Side-chain swaps in a minibinder against an FMN reductase

The surface this minibinder covers lies mostly along the C-terminal helix of its target, an NADPH-dependent FMN reductase from Pseudomonadota. The helix is acidic at one end and turns largely nonpolar toward the tail of the chain, with a proline-bearing loop running alongside it. The structures and outcomes described here come from a structural model, so they are plausible predictions that no experiment has checked.

Target sequence: MKTLLFVYASQSGHTHALVTAAAAAAGGEDNVAVRVLPALQAGIDDLLACQALVLATPENFGYMAGALKDFLDRTFYPAQGKVEGLPYAVIISAGNDGQGALTAIRRIASGYPLHEALPPLLVKGEVTPQVLAEAAELGATLAAALSIGML

Starting binder sequence: HLPNGLTMAENAALLVELDALNEAKRMKMLGDQNKLRPIAKRLRKLEAQNPGGDSPITAEIRALEAELQALRDALYADMEPMDADIDAVEAKLA

The binder's first helix makes most of the contacts, while its second reaches the target's tail and forms a salt bridge to target R106. Each step changes the best design so far, called the parent, and is judged against it.

The first swap, M27K on the binder's first helix, is predicted to improve binding. The methionine only grazes target E137, whereas the lysine rests against it. No salt bridge appears at this stage, but a positive side chain probably suits this acidic end of the target helix better than a neutral one. K27 becomes part of the parent.

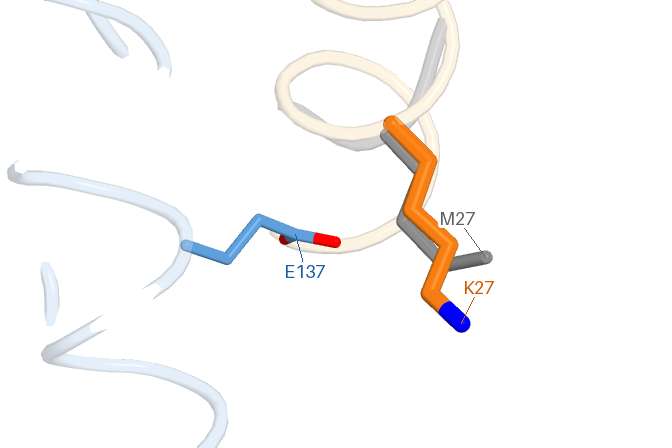
M27K beside target E137, with the old side chain in gray, the new one in orange and the target in blue. Dashes in these pictures mark polar contacts in a single prediction; the text follows the consensus of the predictions, so the two can differ.

Next door, R26I leaves predicted binding about the same. The arginine hydrogen-bonds to the backbone of target P119 and P120, lies against P119 and L138, and forms salt bridges with E134 and E137. Isoleucine simply leans on target P119 and E137, while binder M29 and R44 pick up contacts with target T141 and N31, respectively. The new packing may offset the lost polar bonds. The parent keeps R26.

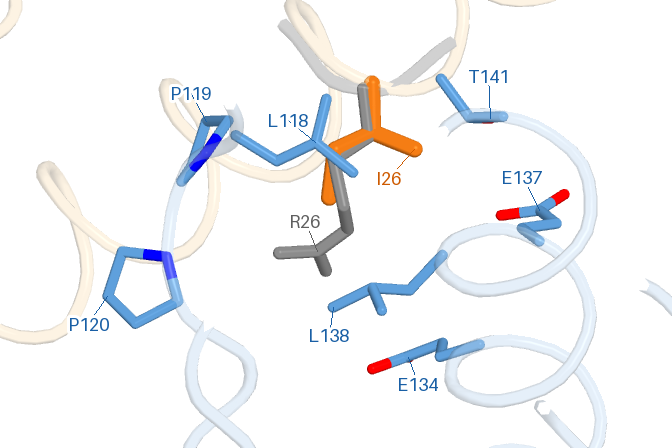
R26I among target residues including P119, P120, E134 and E137.

Made together on the first helix, K25S and R44G are predicted to impair binding. Serine keeps the lysine's contact with target P119, but glycine gives up the arginine's light touch on target N31 and S147, and binder R26 loses its salt bridge to target E137. Glycine may also loosen the helix, though the effects of the two swaps cannot be separated. Neither is kept.

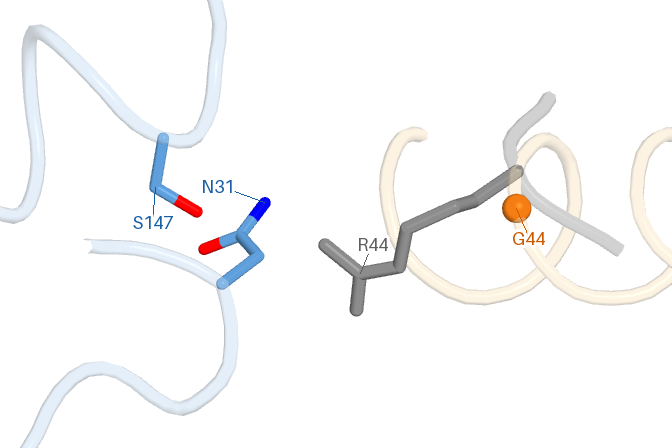
R44G with target N31 and S147.

On the second helix, the model predicts that Y76N impairs binding. The tyrosine lies against target M150 and hydrogen-bonds to its backbone, while the much shorter asparagine hardly reaches it. Farther off, binder R26 loses contacts with target E137, L138 and the P119 backbone. The target's tail seems to call for a side chain with more reach and surface, and Y76 stays.

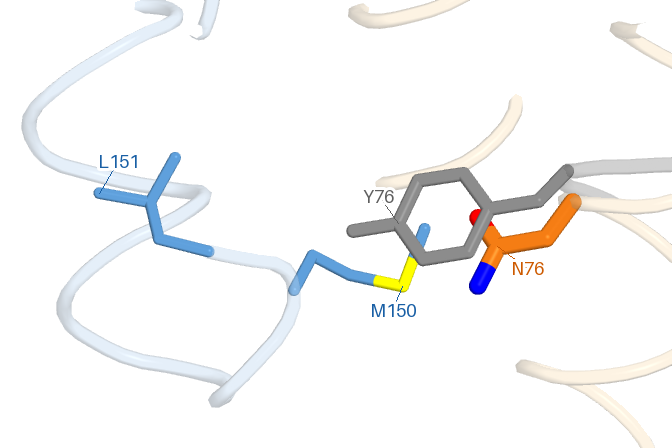
Y76N next to target M150 and L151.

Pairing E23T with R44D, both on the first helix, makes no appreciable difference to predicted binding. Threonine removes a negative charge from beside target E134 and E137 but retains little contact with E134. Aspartate loses the arginine's faint contact with target N31 and S147. Relief from repulsion could be balancing the lost contact, or both swaps could matter little. The parent is unchanged.

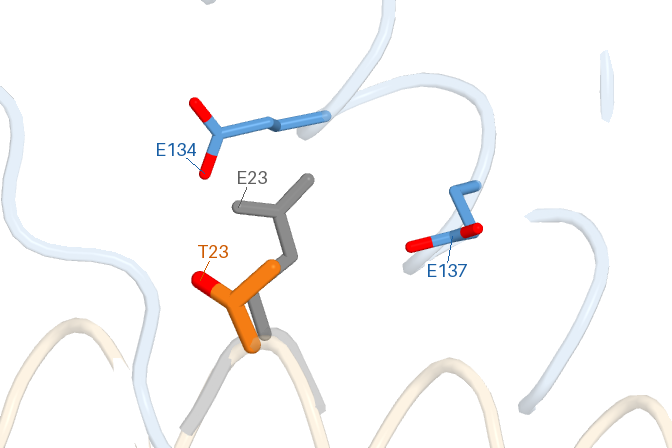
E23T near target E134 and E137.

R37H, also on the first helix, is predicted to impair binding. The arginine forms a salt bridge with E29 in a target loop. Histidine, shorter and mostly uncharged, only brushes target E29, S147 and I148, and binder Q33 slips off target I148 as well. Loss of the charge pair is the likeliest cause, and R37 remains.

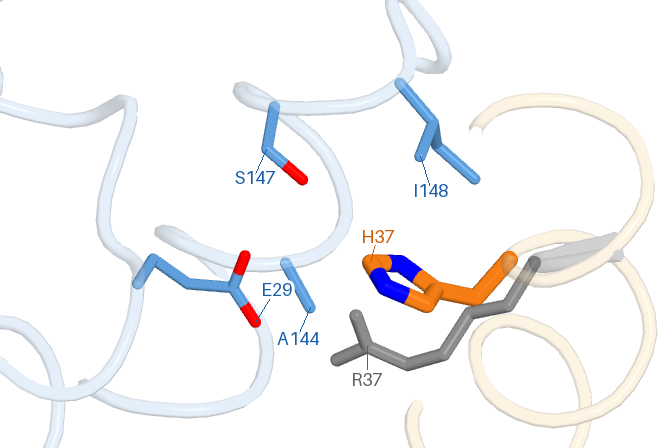
R37H with target E29, A144, S147 and I148.

Back at binder position 26, R26F is predicted to impair binding severely. The model cannot place this variant on the target with confidence, so there are no new contacts to read. A phenyl ring cannot replace the arginine's hydrogen bonds or salt bridges, but neither can the tolerated isoleucine. That points to shape: a broad, rigid ring may not fit between the target's loop and helix. The swap is dropped.

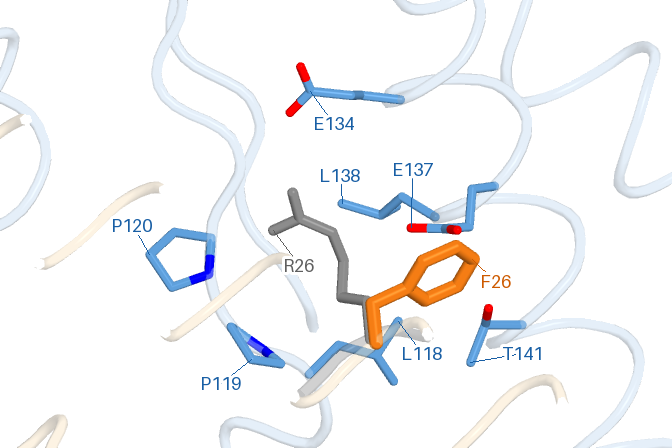
R26F laid onto the parent's pose, near target P119, P120, E134, E137 and L138.

The next step combines R72D and L75Y on the second helix, and predicted binding is greatly impaired. In the parent, R72 hydrogen-bonds to the backbone of target G149 and touches G149 and M150, while L75 also rests on target M150. The variant has no reliable bound arrangement. A short acid may be unwelcome near the target's C-terminus, or the tyrosine may crowd it, but neither swap is tested alone. Both are discarded.

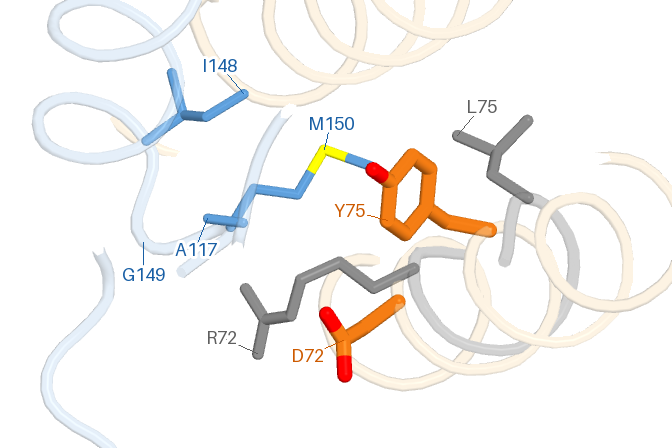
R72D and L75Y superimposed on the parent's pose, with target A117, I148, G149 and M150.

With R26W, the prediction is sharply impaired binding. The arginine's links to the target's proline loop and glutamates give way to a complex too uncertain to interpret. Tryptophan is bulkier than phenylalanine, so the result fits the idea that this site has little room for aromatic rings. Arginine stays in the parent.

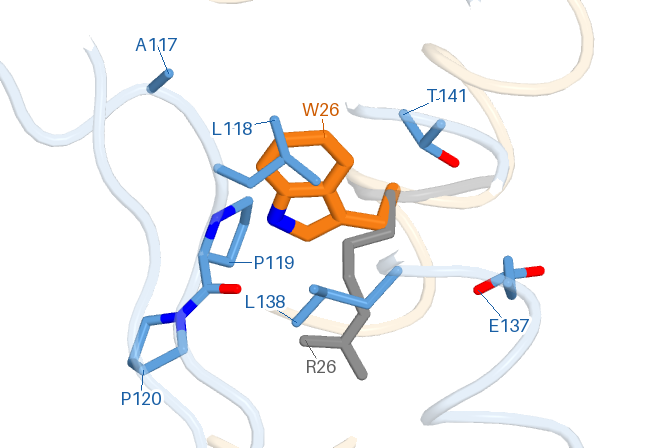
R26W overlaid on the parent's pose, near target L118, P119, E137, L138 and T141.

L36M, on the first helix, is predicted to improve binding. Leucine and methionine both nestle against target I148 and M150, so the partners alone do not explain the gain. The longer, more flexible methionine may settle more comfortably on this nonpolar patch, and binder M29 also gains contact with target T141. M36 is carried forward alongside K27.

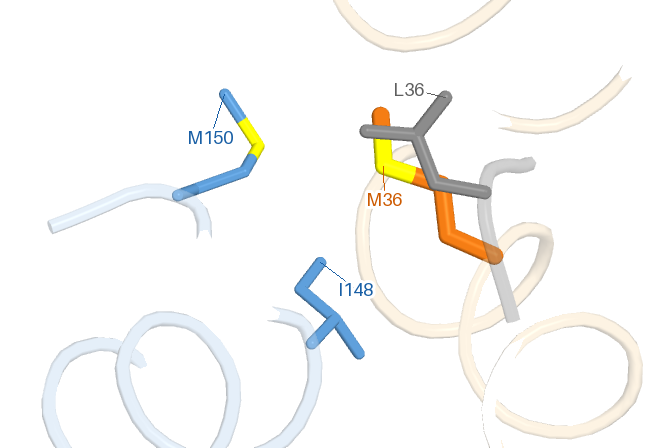
L36M against target I148 and M150.

The double swap E23R and K27H improves predicted binding. At binder position 23, a glutamate close to the like charges of target E134 and E137 becomes an arginine that forms a salt bridge with E134. Binder K27, which in this parent has a salt bridge to target E137, becomes a histidine that touches the same glutamate and hydrogen-bonds to it. Turning repulsion into attraction is a plausible explanation, but the credit belongs to the pair. Both enter the parent, although binder R26 loses its bridge to target E137 and binder D19 now sits near target E134.

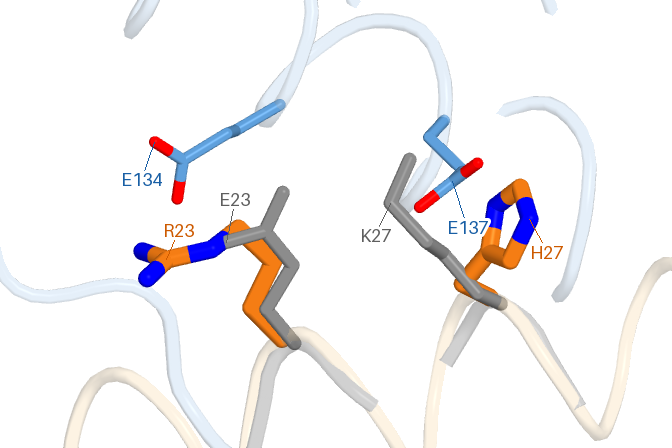
E23R and K27H facing target E134 and E137.

In this new parent, R26S is predicted to impair binding. Serine makes only glancing contact with target P119, giving up the arginine's backbone hydrogen bonds, its salt bridge to target E134 and its contact with target L138. Binder R23 and H27 also sit less snugly on the target's glutamates. Serine is probably too small to offer packing in return, and contacts gained elsewhere do not make up the difference. R26 is retained.

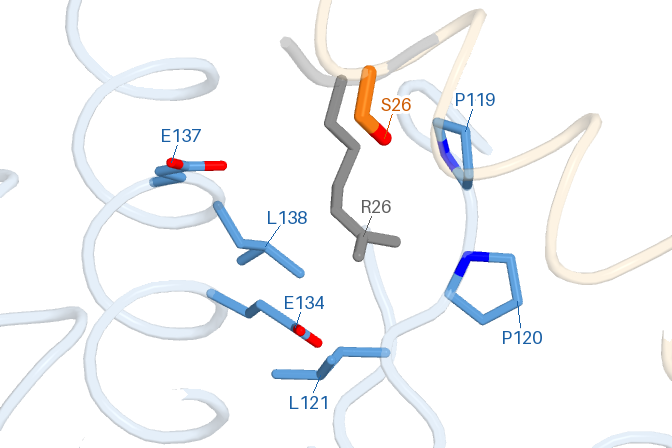
R26S with target P119, P120, L121, E134, E137 and L138.

Repeating R26I on the current parent leaves predicted binding essentially level. Isoleucine again trades the arginine's polar bonds for contact with target P119 and E137. Elsewhere, binder K41 gains a salt bridge to target D30, and binder R72 and Y76 gain hydrogen bonds to the backbone of the target's tail. A medium-sized aliphatic side chain appears to fill the site adequately, but without a gain the parent stands.

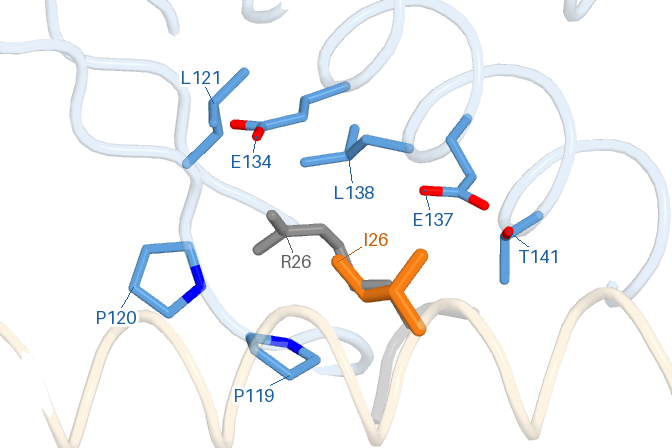
R26I in the current parent, near target P119, P120, E134, E137 and T141.

D19S, earlier on the first helix, has little effect on predicted binding. The aspartate sits near the like charge of target E134, while serine makes no lasting contact with the target. That repulsion may be mild, perhaps because binder R23 and R26 already pair with the same glutamate. D19 stays.

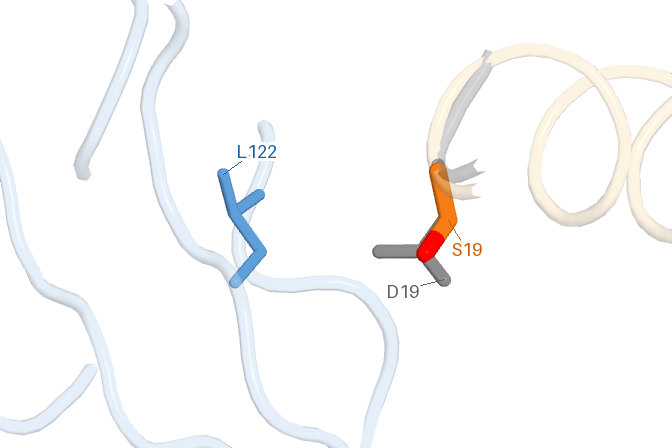
D19S shown with target L122.

M36V is predicted to impair binding. Valine still touches target I148 and M150, as methionine does, but binder M29, L30 and R44 lose their contacts with target T141, A140 and S147, respectively, despite gains at binder Q33 and R72. A short, beta-branched side chain is less at home in a helix and may change how this one sits on the target. The parent keeps M36.

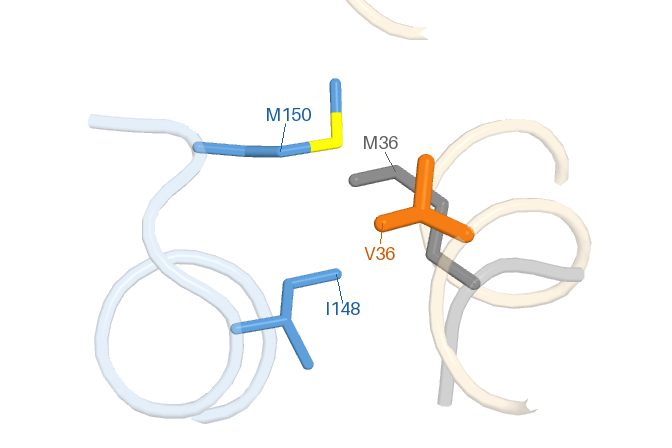
M36V beside target I148 and M150.

The best design overall carries E23R, M27H (by way of lysine) and L36M. It is predicted to bind far better than the starting design, and its interface is modelled with confidence.

Final binder sequence: HLPNGLTMAENAALLVELDALNRAKRHKMLGDQNKMRPIAKRLRKLEAQNPGGDSPITAEIRALEAELQALRDALYADMEPMDADIDAVEAKLA

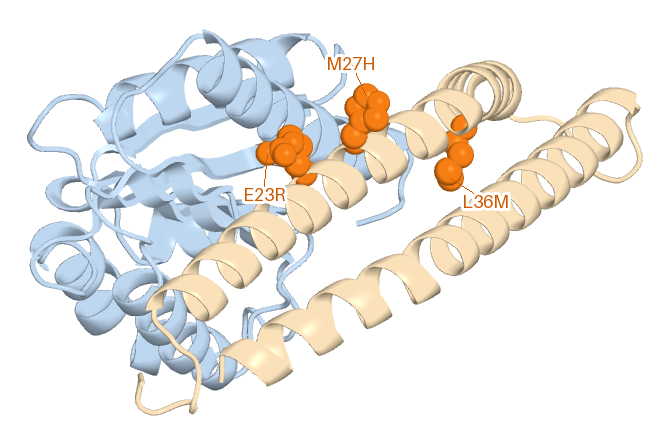
The whole final complex, with the target in pale blue, the binder in pale orange and the side chains that differ from the start as orange spheres.

Against this target, the predictions favor positive or hydrogen-bonding side chains facing target E134 and E137, as binder R23 and H27 provide together. Binder position 26, between the target's proline loop and helix, takes arginine or isoleucine about equally well, while serine does worse and phenylalanine and tryptophan far worse. Over target I148 and M150, binder position 36 favors a long, flexible nonpolar side chain, with methionine ahead of both leucine and valine.

The predictions also favor keeping binder R37 paired with target E29, and binder R72, L75 and Y76 gathered around target M150. The changes to avoid are those that break that salt bridge or shorten the tyrosine, along with the combinations R72D with L75Y and K25S with R44G.